The binder covers a largely helical surface of a bacterial metal-dependent hydrolase. Helices near the target's N-terminus present a strip of aliphatic and aromatic side chains bordered by charged residues, and a short central segment and the C-terminal tail complete the site. The binder is a minibinder of 81 residues arranged in three helices.

Target sequence: MSRFRPIDREIDFCLRRDALPAAREHFIRWYSQRGRAWLSSRVADYQSRMEAAPAGVKVQELGHRWGSCGKGDWLYFHWKAILLPARIAEYVVVHELAHLHEPHHTPAFWLRVERAMPDYAQRKAWLAEHGIDVDVL

Starting binder sequence: MDLVNKLFAFLKKLKADIDGKGNVTLESVYSSVKSLIKDVEKDPDLNEEDKKDLLGGLKILEKAVKKLVKEQRKRKKKKNQ

Structure prediction before any mutation:
């Protein structure tokens, strides 16, 4: 039996419930815009080296995925990708570019990734272990 | 970009405090939001769309935190009487 309710918890609840979700939409828009510019530049750098010709780059909410290669050779990246360390986000770029040649994660797929990015295994491992740490929104 | 990292660091601290792992005060959150607003307004490299997005979000937070700081001060003052 406790009759105590901390005033600070009520204040924290109002911030969490109302203000942060509303502000979040604005910040995601900004991060998406910065991410689209930066990721497009990275795709341009790697596409020639990988003999790839994507239709373009889109940045959006992708749920649990960091990237996707969709219909019409469009590359999709999660808006959170700009929050990853640059070298990790570049691995996501190379991964999706490789899908333009190899739709499945076969040995041939990984050879293409490795050829473009010899240290990809270390970046892949970092992303698997630490990717969730950028989930601050 | 410096603002990307500044905003990320601020949001990370705020999330940790909300999760009960930090010691950030409402007064310090208010001060940080006001500082970020000034940084955005003074940044010569931001275009108008960037300023609109960043200030839109930051001013929502500023209004909410300002209200909460006033309520906290009022309760603390009443408690000390």
């Amino acid at each position: 039996m406790s009759r105590f309710r901390p005033i600070d918890r009520e204040i924290d609840f109002c911030l969490r419930r109302d203000a942060l979700p509303a502000a979040r939409e604005h910040f995601i828009r900004w991060y998406s815009q910065r991410g689209r510019a930066w990721l497009s530049s990275r795709v341009a750098d790697y596409q020639s080296r990988m003999e790839a010709a994507p239709a373009g780059v889109k940045v959006q909410e992708l749920g649990h995925r960091w990237g996707s290669c969709g219909k019409g050779d469009w590359l999709y990246f999660h808006w959170k990708a700009i929050l990853l360390p640059a070298r990790i986000a570049e691995y996501v770029v190379v991964h999706e570019l490789a899908h333009l040649h190899e739709p499945h994660h076969t040995p041939a797929f990984w050879l293409r990734v490795e050829r473009a990015m010899p240290d990809y295994a270390q970046r892949k491992a970092w992303l698997a272990e630490h990717g969730i740490d950028v989930d601050v929104l | 970009m410096d603002l990307v990292n500044k905003l990320f660091a601020f949001l990370k601290k705020l999330k940790a405090d909300i999760d009960g792992k930090g010691n950030v005060t409402l007064e310090s959150v208010y001060s940080s939001v006001k500082s970020l607003i000034k940084d955005v307004e003074k940044d010569p490299d931001l275009n108008e769309e960037d300023k609109k997005d960043l200030l839109g979000g930051l001013k929502i937070l500023e209004k909410a935190v300002k209200k909460l700081v006033k309520e906290q001060r009022k309760r603390k003052k009443k408690k000390n009487q």

All structures and binding effects described here are computed, not measured. Each trial mutates the working design, meaning the best variant so far, and is judged against it.

## Trial 1: L58K/R75M

If L58K/R75M is introduced, the binder is predicted to bind far worse. Originally, L58 in binder helix 3 rests against target F27, while R75 grazes target I7, E10 and I11. The variant cannot be placed reliably on the target. Burying a lysine beside an aromatic ring is a plausible cause, although this trial cannot separate the two mutations.

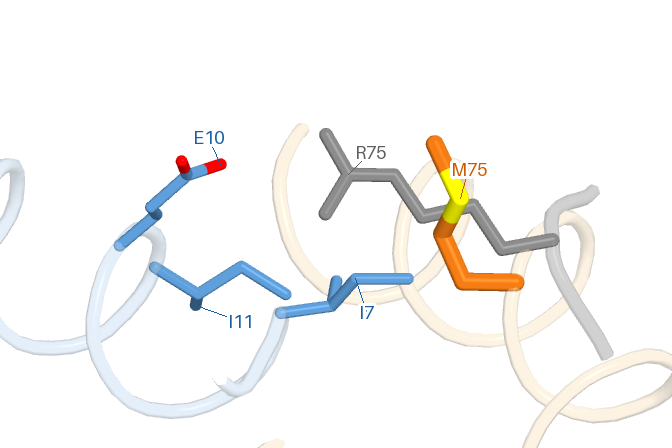
R75M is shown near target I7, E10 and I11, with the old side chain gray, the new one orange and target residues blue. Only one of the repeated predictions is pictured each time, with dashes for its possible hydrogen bonds; the discussion ignores those that don't recur across predictions.

## Trial 2: G57H

The G57H variant's affinity is estimated to be far lower than that of the working design. G57, in binder helix 3, lies just within reach of target A23, H26 and F27. With histidine, no dependable binding arrangement emerges, which suggests that the ring does not fit between the helices.

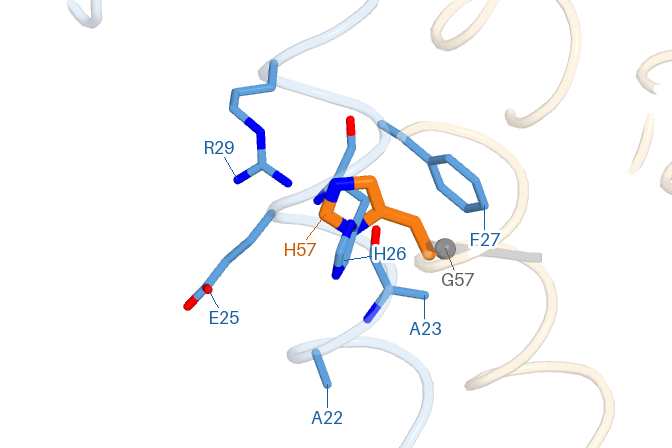
G57H is shown with target residues including A23, H26 and F27.

## Trial 3: E49Y

Under E49Y, the predicted affinity hardly moves. E49, early in binder helix 3, touches and hydrogen-bonds to target Q33, whereas tyrosine finds no lasting partner. This peripheral polar contact appears dispensable, and the starting design stays in place.

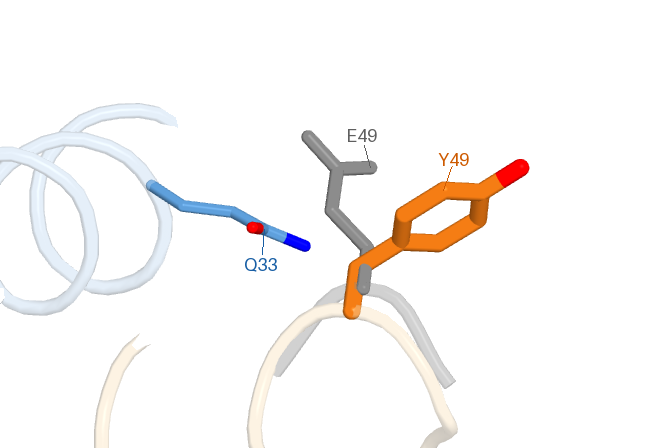
E49Y is shown beside target Q33.

## Trial 4: N5Q/D50E

Consider N5Q/D50E, which is predicted to help binding. Neither residue at position 5, in binder helix 1, makes a steady contact. In helix 3, E50 keeps the aspartate's packing against target W30 and its salt bridge to target R34, and adds a hydrogen bond to W30. Glutamate's longer reach may explain the gain, though neither mutation is tested alone. Both enter the working design.

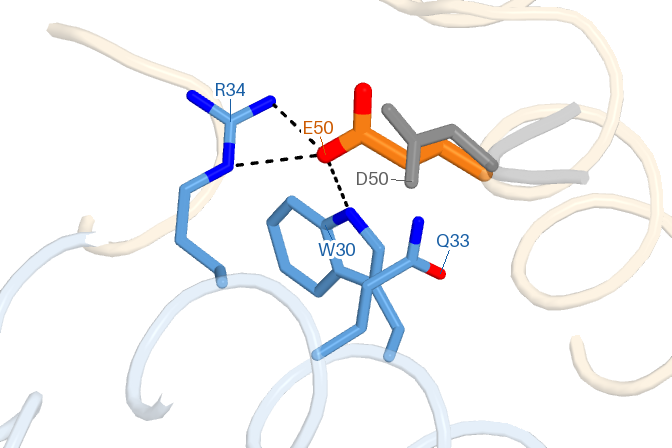
D50E is shown with target W30, Q33 and R34.

## Trial 5: I60E

If I60E is made, the binder is expected to bind about equally well. I60 in binder helix 3 covers target A19, A22 and A23, while glutamate retains only A22. The position may be exposed enough for the carboxylate to stay solvated. Isoleucine is kept.

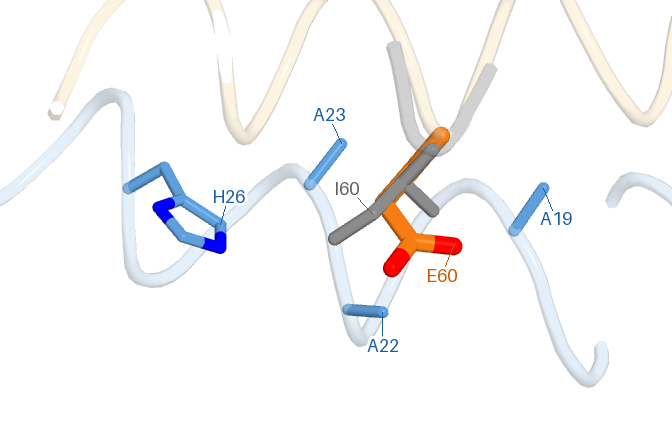
I60E is shown with target A19, A22, A23 and H26.

## Trial 6: G57Q

The estimated affinity of G57Q falls far below that of the working design. Glutamine presses against target H26 and F27, which glycine only brushes, and the binder shifts. Binder F8 and K15 lose target V136, and binder E50 no longer packs against target W30. Making room for the side chain seems to disturb distant parts of the interface.

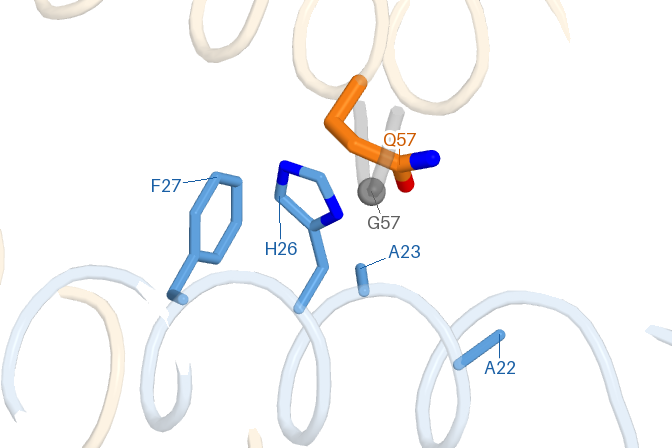
G57Q is shown with target A22, A23, H26 and F27.

## Trial 7: G57Y

Under G57Y, the computed affinity drops sharply. Glycine's close approach to target A23, H26 and F27 gives way to a complex with no reliable geometry. Tyrosine could in principle stack with the aromatic residues here, but it apparently lacks the space.

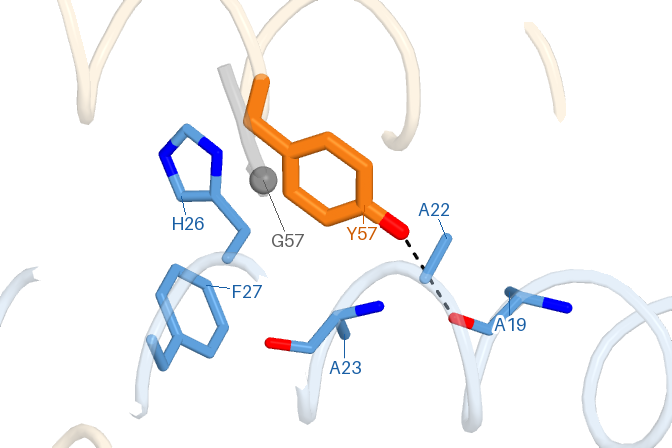
G57Y is shown with target residues including A23, H26 and F27.

## Trial 8: E71K

The next mutation, E71K, improves modelled binding. E71, late in binder helix 3, has no steady partner, whereas lysine lies against target E10 and forms a salt bridge with it. Reversing the charge probably turns an unfavorable neighbor into an attractive one. Binder L68 also gains contact with target I11 and L15, and binder I18 with target L15. E71K is carried forward.

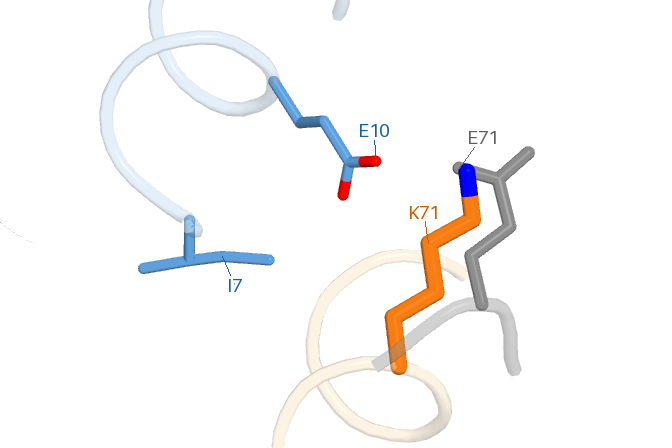
E71K is shown with target I7 and E10.

## Trial 9: V4T

If V4T is introduced, binding is predicted to weaken. V4 in binder helix 1 nestles among target W30, Y31 and I82. Threonine preserves the packing and backbone hydrogen bond with Y31 but loses the other two residues. Since the side chains are similar in size, the likely cost is a hydroxyl in nonpolar surroundings.

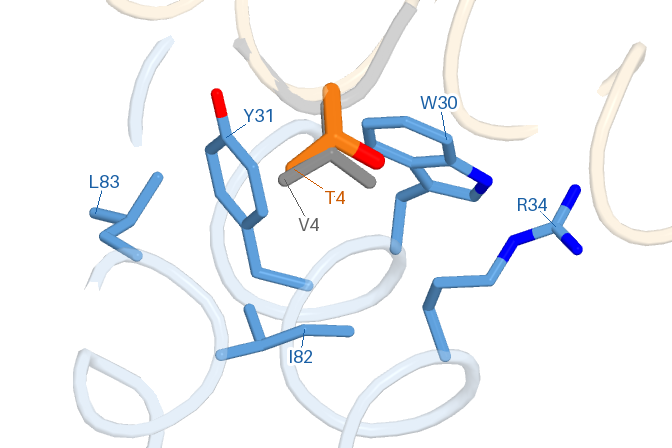
V4T is shown with target residues including W30, Y31 and I82.

## Trial 10: L7Y

The L7Y variant's affinity is estimated to be much lower than the working design's. L7 in binder helix 1 fits against target F27, W30 and Y31, of which tyrosine keeps only F27. Binder V4 and F8 also lose their backbone hydrogen bonds to target Y31, and binder L3 leaves target W30. The larger ring seems to pry the start of the helix away.

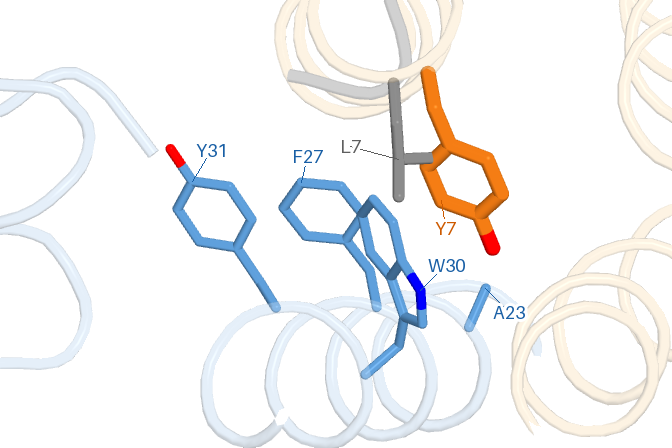
L7Y is shown with target A23, F27, W30 and Y31.

## Trial 11: E50Y

Under E50Y, the predicted affinity falls steeply. The glutamate's hydrogen bond to target W30 and salt bridge to target R34 disappear. The binder adopts a different pose, with tyrosine against target L83 and L84 and hydrogen-bonded to the L83 backbone. The carboxylate therefore appears to help set the binder's orientation.

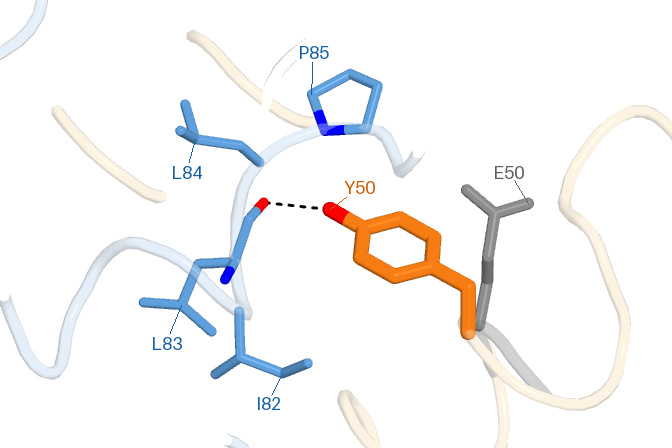
E50Y is shown with target I82, L83, L84 and P85, with the old binder superimposed on the new pose.

## Trial 12: G57H

Consider G57H again, now alongside N5Q/D50E/E71K: it is predicted to hurt binding severely. As before, replacing the glycine facing target A23, H26 and F27 leaves the binder without a credible placement. Improvements elsewhere evidently cannot offset the presumed crowding.

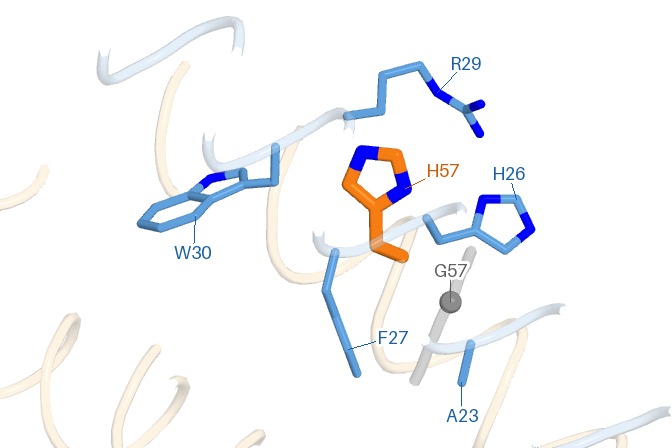
G57H is shown with target A23, H26, F27, R29 and W30.

## Trial 13: G57V

If G57V is made, the binder is expected to bind worse. Valine makes fuller contact than glycine with target A23, H26 and F27, but the binder moves, separating its L3 from target W30 and its L11 from target L137. The penalty is milder than for histidine, glutamine or tyrosine, consistent with a smaller side chain crowding the site less.

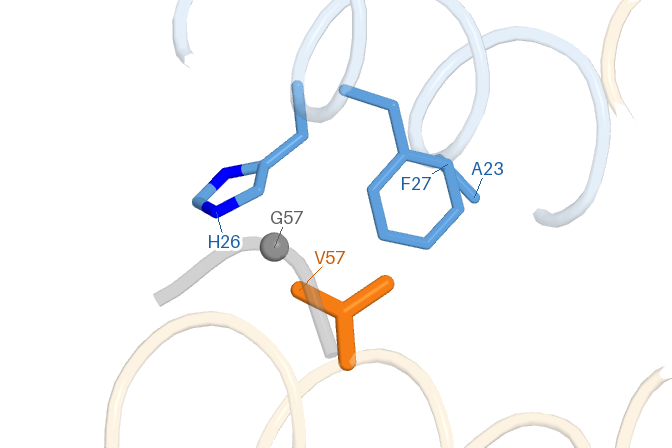
G57V is shown with target A23, H26 and F27.

## Trial 14: Q5Y/I60S

The affinity of Q5Y/I60S is estimated to be lower than that of the working design. Binder Q5 skims target I82 and L83, while tyrosine holds no steady contact. Serine gives up isoleucine's coverage of target A19, A22 and A23, only grazing A19, and binder I18 and V65 lose target L15. Since glutamate is tolerated at position 60, serine may simply be too short, but Q5Y could share the blame.

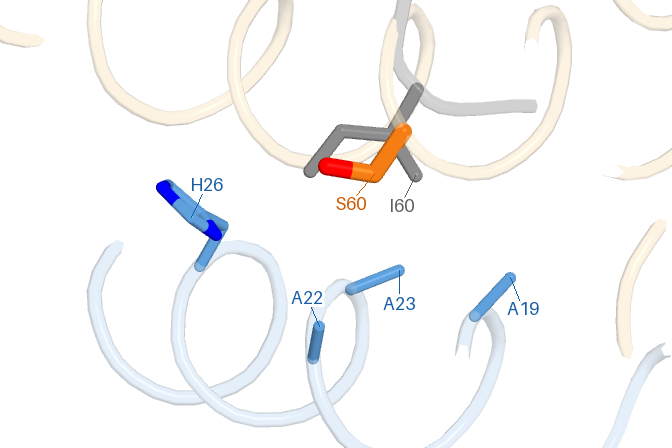
I60S is shown with target A19, A22, A23 and H26.

## Trial 15: R75M

Under R75M alone, the computed affinity is essentially unchanged. In the working design, R75 touches target I7 and forms a salt bridge with target E10. Methionine lies against target P6 and I7, and this added nonpolar contact may balance the lost charge pair. Arginine is retained. The result points to L58K as the damaging mutation in trial 1, although the background has since changed.

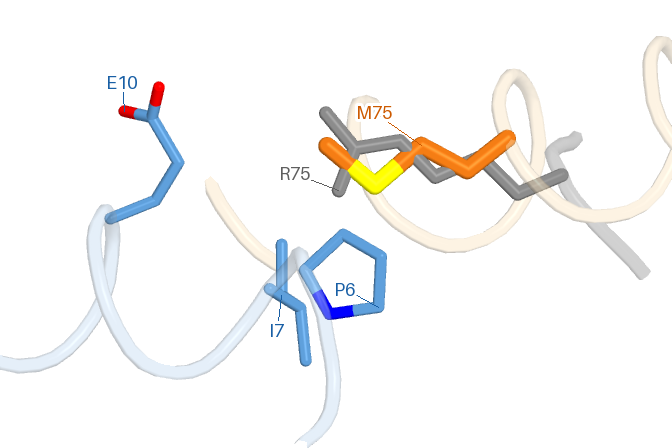
R75M is shown with target P6, I7 and E10.

## Trial 16: A64W

Next comes A64W, which weakens modelled binding. A64 in binder helix 3 sits lightly against target C14, L15 and A19. Tryptophan instead lies over target D18 and A19, while binder I18 and V65 lose target L15. Its bulk probably disrupts better packing than it supplies.

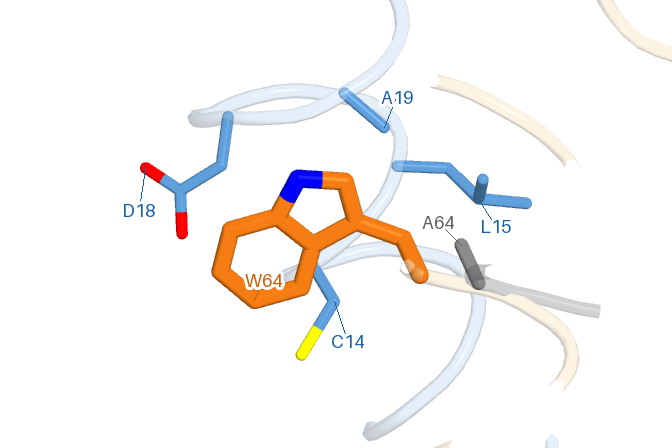
A64W is shown with target C14, L15, D18 and A19.

## Trial 17: D17L

If D17L is introduced, the binder is predicted to bind better. D17, near the end of binder helix 1, has no steady contact in the working design, whereas leucine reaches target I11. Binder I18 also gains a backbone hydrogen bond to target R16, and binder L11 meets target V136. Replacing an unpaired charge plausibly extends the hydrophobic interface, and the mutation is kept.

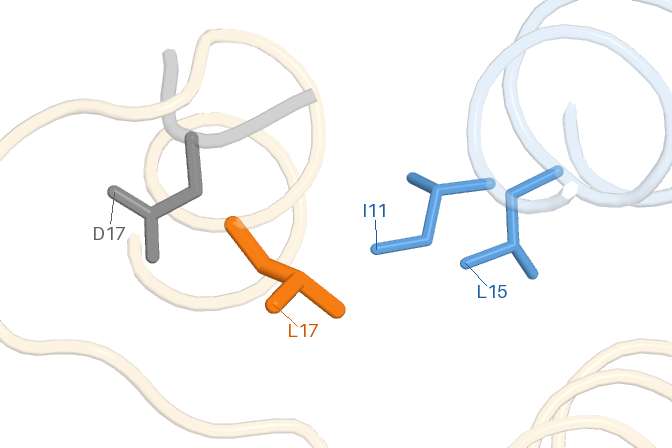
D17L is shown with target I11 and L15.

## The final design and the target's preferences

The best design overall carries N5Q/D17L/D50E/E71K. It is predicted to bind far better than the start, with a confidently modelled interface.

Final binder sequence: MDLVQKLFAFLKKLKALIDGKGNVTLESVYSSVKSLIKDVEKDPDLNEEEKKDLLGGLKILEKAVKKLVKKQRKRKKKKNQ

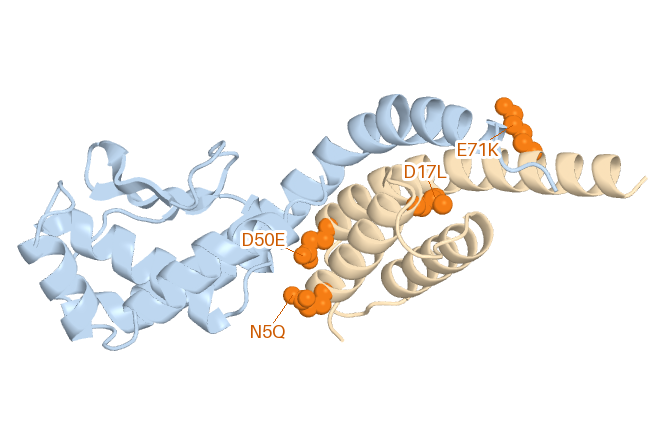
The final complex is shown with the target pale blue, the binder pale orange and side chains that differ from the start as orange spheres.

The predictions favor a hydrophobic face built mainly from binder helices 1 and 3. Binder L3, V4, L7, L11, L54, L58 and L61 supply aliphatic side chains around target F27, W30 and Y31, while binder F8 reaches the target's C-terminal residues. A second nonpolar group, binder L17, I18, L26, V65 and L68, covers the patch around target I11 and L15.

At the margins, the predictions favor complementary charges: binder E50 and D53 opposite target R34 and R29, and binder K71 opposite target E10. Binder positions 49, 60 and 75 each tolerate at least one change of chemistry.

Above all, they favor glycine at binder position 57, where every replacement tried does worse, and they prefer alanine to tryptophan at 64. The changes to avoid are added bulk at binder positions 7, 57 and 64, loss of the acid at 50, a polar group at 4 and, probably, a charge at 58.